Client: The target is a dynein light chain from Trichuris, a genus of parasitic whipworms, and the sequence may be only one domain of it. The binder is a nanobody. Residues are numbered sequentially along each chain shown, not by an antibody scheme.
Target sequence: MCAARRFEVVCSPDMPEEMKLDALHSALEAIDSYTTAEDMTEHVKMFFDDVWTPSWCCIVGRRFHCSIPLDDYCFISVKLNDLTFLLFKSVR
Starting nanobody: DVQLQASGGGSVQAGGSLRLSCVASQNIADIYLMGWYRQVPGSQRERVALIRIDSTFYAGSVEGRFTISRDNAKNSIYLQMNNLKPEDSAVYYCRAFKGGSYWGQGTQVTVSS

In silico complex, binder last:
């Protein structure tokens, strides 16, 4: 029996459950498919632009902090082991 | 890569029904997300319905009238379109997301008043 992957999802209020699942899935697919952060972020951003309408931004890293103005942006942060994917988009 | 074949389009009067089908070249149980989009000439393709393994999404303009479904045994997804309106007239495309995005050929839906 394989050990389950550890993940944490934090997001802005009222994000649909489907959007959170998509963030987790696309991040997992990116890690499994690519080795560079550039390719990983491009994969996740393109998936979200296609499914949830443009224009999403995506940052991936191991140790970073962010402050996001929730009046202007929505966000989803997915942590998979020691990598964090931050997706965000203007709500205006 | 995934090859998709869409069918089931046609002409119908307002209030009528059509069922679109999309057959995939590989096992759709391995495809996280599939869906239907539509396009009117001169406009961008718009999302109509999406299906994941255990959830669905619908555009507001079609919610309650359209139903997307998945049949893994036939490697197909479907779009049941009820109570059709002239504004539903468009070319309908199916799409699969697997490592990338794959599109089927369009099938024309024409709804006359």
């Amino acid at each position: 029996m394989c050990a389950a992957r550890r993940f944490e999802v934090v997001c802005s209020p009222d994000m649909p459950e489907e959007m959170k699942l998509d963030a987790l899935h696309s991040a997992l697919e990116a890690i499994d498919s690519y080795t560079t952060a550039e390719d990983m972020t491009e994969h996740v951003k393109m998936f979200f632009d296609d499914v949830w309408t443009p224009s999403w931004c995506c940052i991936v890293g191991r140790r970073f902090h962010c402050s996001i103005p929730l009046d202007d942006y929505c966000f989803i942060s997915v942590k998979l082991n020691d990598l964090t994917f931050l997706l965000f988009k203007s709500v205006r | 890569d995934v090859q998709l074949q869409a069918s089931g389009g046609g002409s119908v009067q307002a209030g009528g029904s059509l069922r679109l089908s999309c057959v995939a070249s590989q096992n759709i149980a391995d495809i996280y997300l599939m869906g239907w989009y539509r396009q009117v000439p001169g406009s961008q393709r718009e999302r109509v319905a999406l299906i994941r393994i255990d959830s669905t999404f619908y555009a507001g303009s079609v919610e309650g009238r359209f139903t997307i479904s998945r049949d893994n045994a036939k490697n197909s997804i479907y779009l049941q379109m009820n109570n059709l309106k002239p504004e539903d007239s468009a070319v309908y495309y199916c799409r699969a997301f697997k490592g990338g995005s794959y599109w089927g050929q369009g099938t024309q839906v024409t709804v006359s008043s």
Where does the nanobody sit?

Consultant: On a helical face of the target that mixes acidic residues (E18, D22, E29, D32, D50) with hydrophobic ones (L21, F47, V51, W52). In the starting model, binder Y32 and L33 in CDR1 cover target F47, and Y32 also hydrogen-bonds to D22. Binder R52 in CDR2 pairs with target D22, and R95 in CDR3 pairs with D50. Framework R47 hydrogen-bonds to the backbone of target V51, and F97 in CDR3 lies against F47 and D50. Structures and binding effects here are all computed predictions; nothing has been measured.

Client: The starting nanobody is the first template. What does L to I at position 33 do, in CDR1?

Consultant: This mutant underperforms in silico, so the template stays. L33 rests on target F47 and V51. With I33 the model settles on no dependable placement, so the contacts can't say why a side chain of equal size and greasiness does worse.

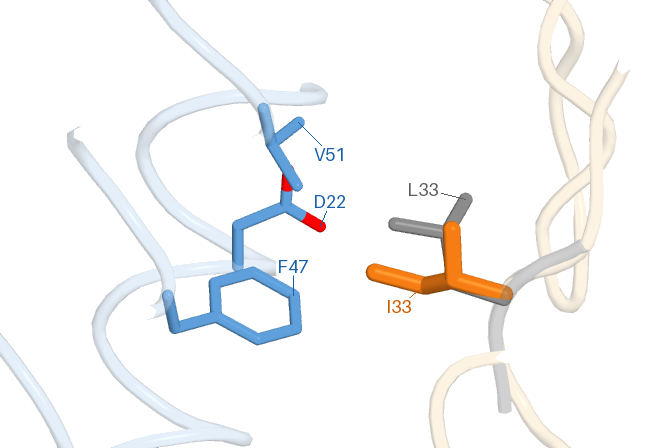
Close-up of L to I at position 33, laid onto the earlier pose, with target D22, F47 and V51; the old side chain is gray, the new one orange and the target's residues blue. The close-ups each come from a single predicted structure, whose polar contacts are dashed; some don't hold up in repeat predictions, and the text doesn't count them.

Client: Next, three mutations together: Y to S at position 32 in CDR1, with R to Y at 95 and G to T at 99, both in CDR3.

Consultant: The trio is predicted to impair binding, and the template is kept. Y32 touches target D22, H25 and F47, R95 pairs with D50, and G99 only grazes E29 and H43. The mutant has no reliable pose. Losing an aromatic ring and a positive charge may both hurt, but the blame can't be divided.

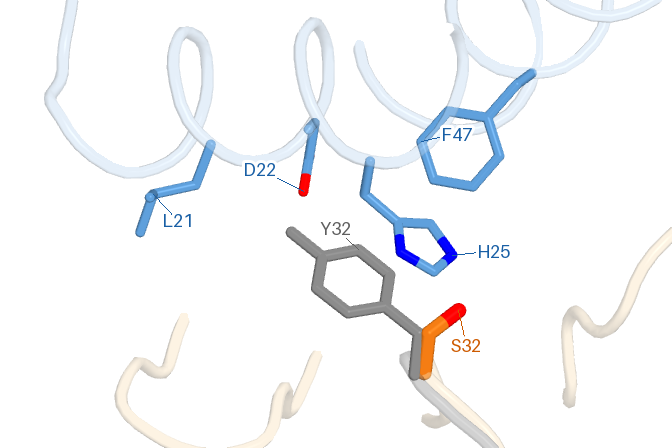
Close-up of Y to S at position 32, laid onto the earlier pose, with target L21, D22, H25 and F47.

Client: And S to P at position 55, in CDR2?

Consultant: Predicted to be harmful; the template is unchanged. S55 makes only slight contact with target E18, so little is lost there directly. Proline is rigid and may disturb the loop, but without a trustworthy pose that remains a guess.

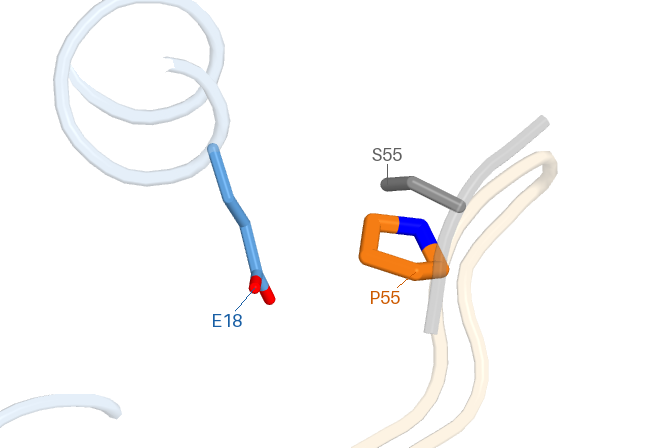
Close-up of S to P at position 55, with target E18.

Client: Another trio: I to V at position 28 in CDR1, plus F to W at 97 and G to Y at 99 in CDR3.

Consultant: This mutant outperforms the template in silico and replaces it. W97 keeps the contacts F97 had with target F47 and D50 and adds V51. Y99 now lies against E29 and S33, with a hydrogen bond from its own backbone to E29. Position 28 has no steady contact before or after. Larger aromatic side chains probably cover more of the target, though the three mutations were never separated.

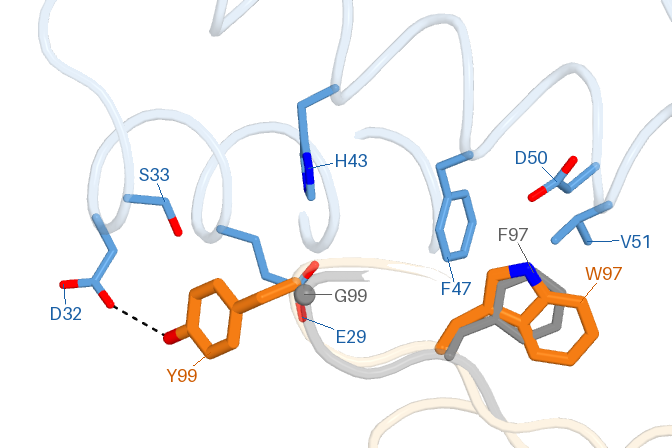
Close-up of F to W at position 97 and G to Y at 99, with target E29, D32, S33, H43, F47, D50 and V51.

Client: On that new template, what about W to V at position 97?

Consultant: It is predicted to be very harmful, so W97 stays. The tryptophan spans target F47, D50 and V51. Valine is far smaller and has no ring, which probably leaves much of that surface uncovered, though the mutant's pose is too uncertain to show it.

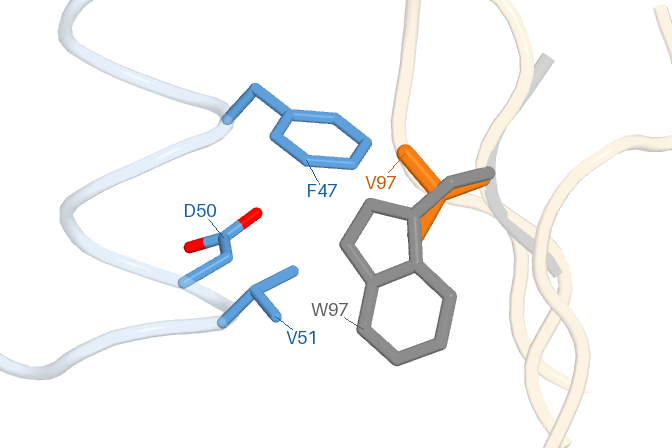
Close-up of W to V at position 97, laid onto the earlier pose, with target F47, D50 and V51.

Client: Back to CDR1: L to V at position 33.

Consultant: This one underperforms in silico, and the template holds. V33 still meets target F47 but no longer V51, and the binder's W97 loses V51 too. Valine is one carbon shorter, which may be enough to open a gap there.

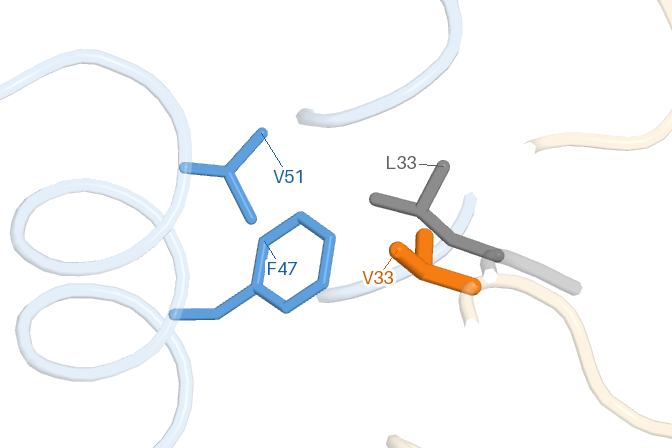
Close-up of L to V at position 33, with target F47 and V51.

Client: K to H at position 98, in CDR3?

Consultant: The mutation is predicted to be helpful, and H98 joins the template. The contacts don't explain it: lysine and histidine alike make only marginal contact with target E29.

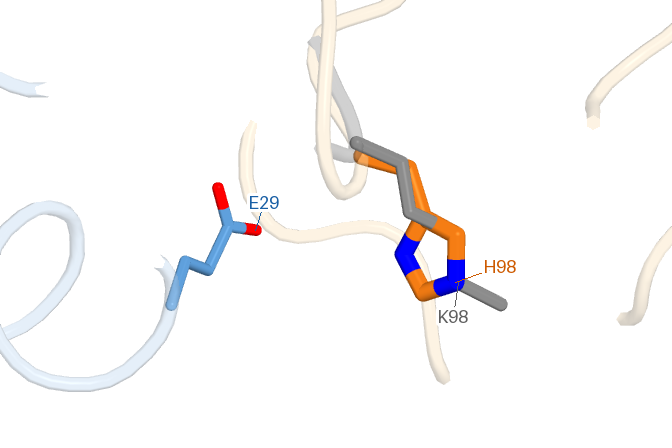
Close-up of K to H at position 98, with target E29.

Client: Now L to W at position 50 and S to M at 55, both in CDR2, with Y to A at 99 in CDR3.

Consultant: Together they are predicted to impair binding, and the template stands. W50 gains target V51 and M55 gains L21, but A99 gives up Y99's contacts with E29 and D32 and merely brushes M46. The whole pose shifts: binder R47 and R52 now pair with target E18, while R47 loses its bond to V51 and R95 its salt bridge with D50. The added greasy contacts apparently don't make up for those losses, and no single mutation can be blamed.

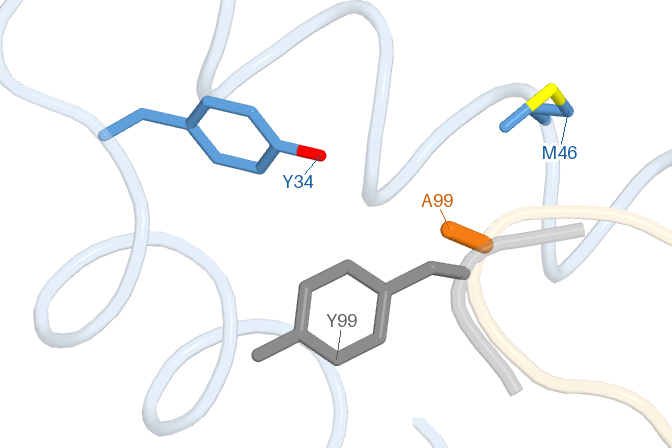
Close-up of Y to A at position 99, with the old binder laid onto the new pose, and target Y34 and M46.

Client: V to I at position 28 in CDR1, D to G at 54 in CDR2 and Y to G at 99 in CDR3?

Consultant: Again the mutant does worse in silico, leaving the template as it was. Positions 28 and 54 have no steady contact with either residue. G99 keeps the backbone hydrogen bond to target E29, but the side chain's contact with E29 and its hydrogen bond to D32 vanish. That loss is the likeliest reason, though not an isolated one.

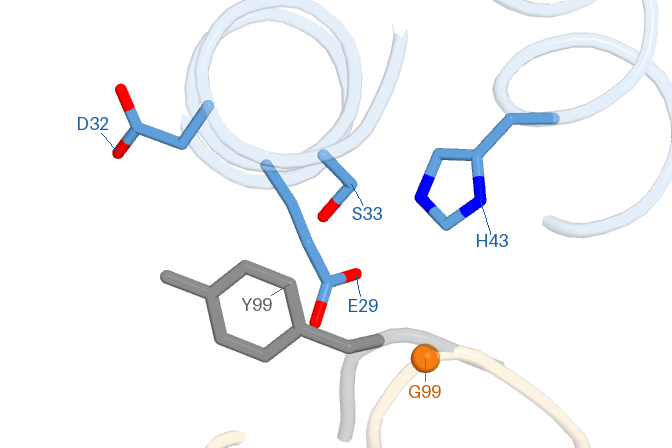
Close-up of Y to G at position 99, with target E29, D32, S33 and H43.

Client: Y to R at position 32 in CDR1, R to V at 52 in CDR2 and R to H at 95 in CDR3, as a set?

Consultant: Binding is predicted to be impaired badly, so none is carried forward. In the template, Y32 bonds to target D22 and covers H25 and F47, R52 pairs with D22, and R95 pairs with D50. The set removes the ring and weakens or removes two positive charges facing acidic residues, a plausible cause. No dependable pose exists to apportion it.

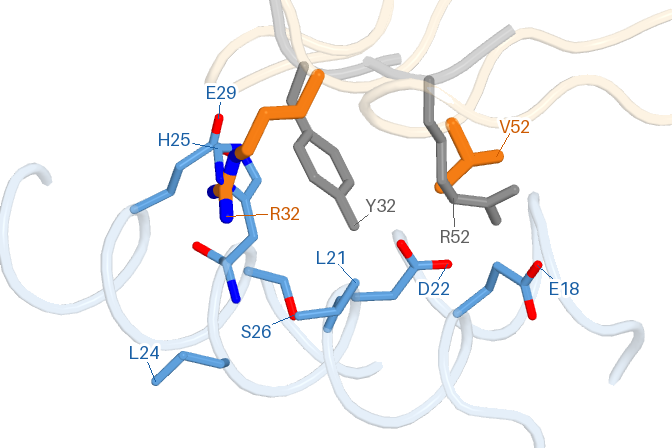
Close-up of Y to R at position 32 and R to V at 52, laid onto the earlier pose, with target E18, L21, D22, L24, H25, S26 and E29.

Client: R to E at position 95 alone, then?

Consultant: Predicted to be harmful, so R95 remains. The salt bridge with target D50 is gone. E95 finds a hydrogen bond to H25 in a different pose, but sits near the like-charged E29. A negative charge presumably suits this acidic surface poorly.

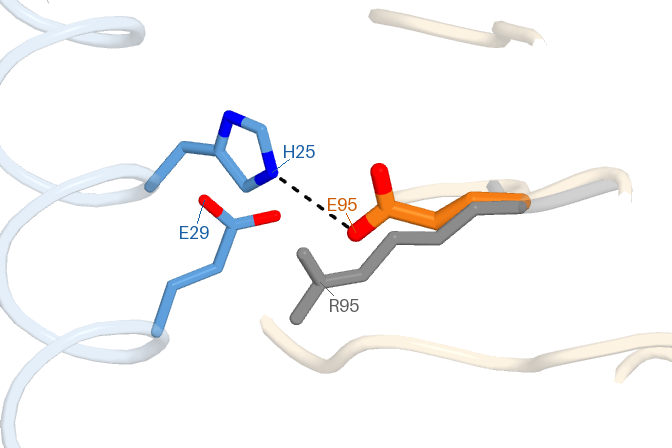
Close-up of R to E at position 95, with the old binder laid onto the new pose, and target H25 and E29.

Client: F to E at position 57, at the edge of CDR2?

Consultant: This mutant is predicted to improve binding and becomes the template. F57 has no steady contact with the target, and E57 has only a faint one with W52. That is too little to account for the gain, so the reason stays open.

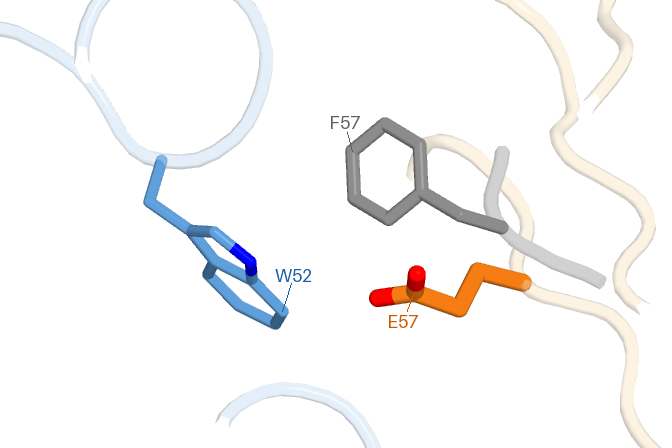
Close-up of F to E at position 57, with target W52.

Client: Y to I at position 32 in CDR1, with Y to T at 99 and G to R at 100 in CDR3?

Consultant: The combination underperforms by a wide margin in silico, and the template survives. Y32 now also bonds to the backbone of target L21 and D22, and Y99 reaches E29 and D32, while G100 only skims H43. Isoleucine and threonine lack the aromatic rings, which may matter, but the mutant has no clear pose and the three effects are tangled.

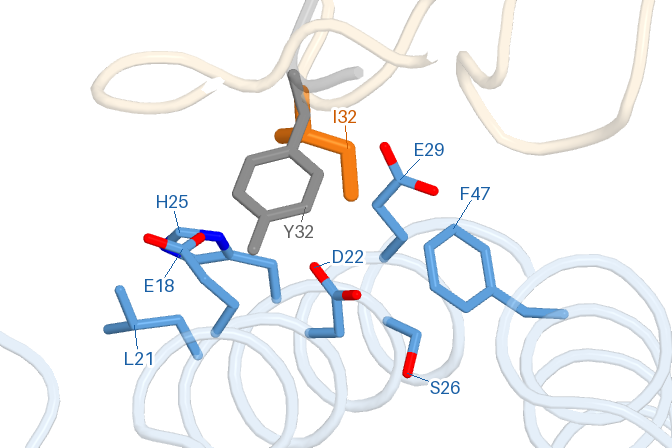
Close-up of Y to I at position 32, with target E18, L21, D22, H25, S26, E29 and F47.

Client: S to Y at position 55 in CDR2, Y to H at 99 and S to K at 101 in CDR3?

Consultant: Predicted to be strongly harmful; the template stays put. Yet the model shows gains: Y55 covers target E18 and L21, and K101 lies against D50. H99 keeps E29 but swaps its bond to D32 for one to S33. These contacts don't explain so large a drop.

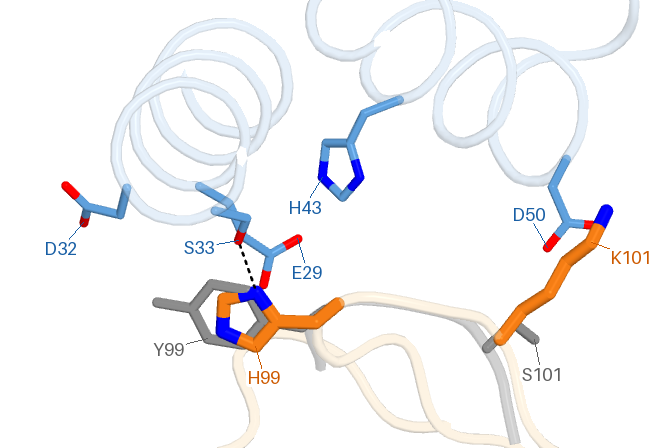
Close-up of Y to H at position 99 and S to K at 101, with target E29, D32, S33, H43 and D50.

Client: W to I at position 97?

Consultant: A large loss is predicted here too, and W97 is retained. I97 still touches target F47 but drops V51 and D50, including a hydrogen bond to D50, and the binder's L33 comes away from F47. Isoleucine is greasy but smaller, and it cannot form that side-chain hydrogen bond.

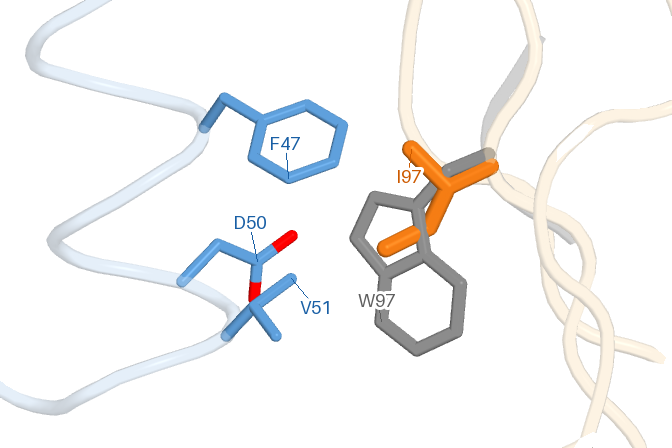
Close-up of W to I at position 97, with target F47, D50 and V51.

Client: Y to L at position 32, on its own?

Consultant: It is predicted to impair binding severely, so the tyrosine is kept. L32 still covers target H25 and F47 but loses every hydrogen bond to L21 and D22. Binder Y99 also loses its bonds to E29 and D32. Leucine has no hydroxyl, so grease alone seems not to be enough here.

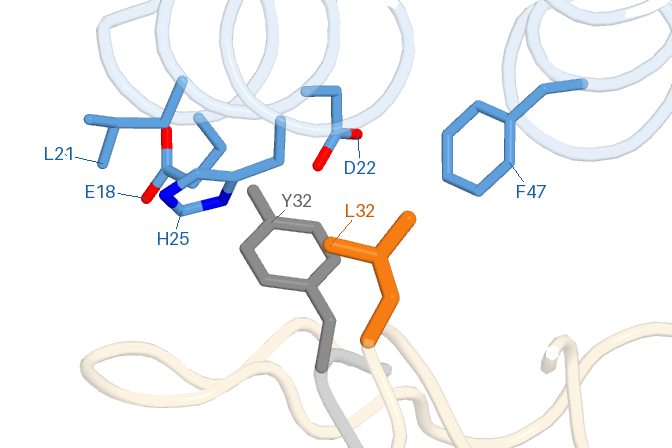
Close-up of Y to L at position 32, with target E18, L21, D22, H25 and F47.

Client: And R to G at position 95?

Consultant: The mutant fares worse in silico, and the template keeps R95. Glycine has no side chain, so the salt bridge with target D50 disappears. Binder S101 picks up a hydrogen bond to D50 and Y37 one to the backbone of V51, but these apparently don't compensate.

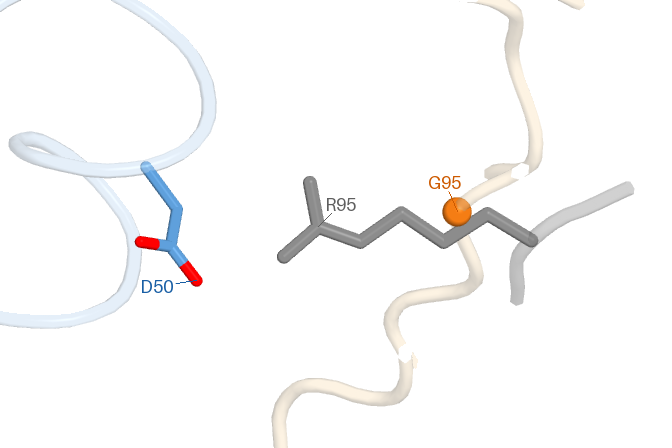
Close-up of R to G at position 95, with target D50.

Client: Which design comes out on top overall?

Consultant: The template as it now stands, carrying V28, E57, W97, H98 and Y99. It is predicted to bind far better than the starting nanobody, with moderate confidence in the modelled interface.
Final nanobody: DVQLQASGGGSVQAGGSLRLSCVASQNVADIYLMGWYRQVPGSQRERVALIRIDSTEYAGSVEGRFTISRDNAKNSIYLQMNNLKPEDSAVYYCRAWHYGSYWGQGTQVTVSS

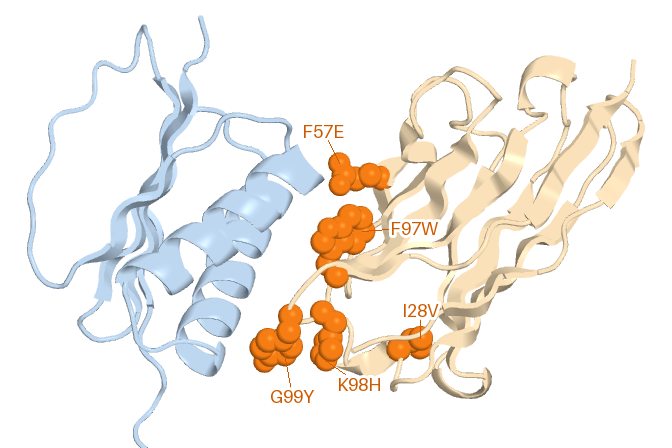
The whole final complex, with the target pale blue, the binder pale orange, and the side chains that differ from the start as orange spheres.

Client: So what does this target want from a binder?

Consultant: The predictions favor a few large or charged side chains, each matched to its patch. Position 32 wants tyrosine, a ring that also hydrogen-bonds at target D22; leucine alone is much worse, and S, R and I fail in company. Position 97 wants a broad aromatic over F47, D50 and V51: tryptophan arrived in a winning trio, and V and I each do far worse. Position 33 favors leucine over I or V.

Position 95 wants a positive charge facing D50, since G and E each do worse. R52, facing D22 and E18, looks similar, but was only changed alongside others. Tyrosine at 99 seems to suit E29 and D32, though it was never tested alone.

Avoid shrinking the aromatics or placing negative charge opposite the acidic residues. Leave S55 alone: proline is harmful there, and M and Y appear only in losing sets. H98 and E57 are predicted to help for reasons the contacts don't show, so they are results to keep, not rules to generalize. More contacts don't guarantee a better prediction either.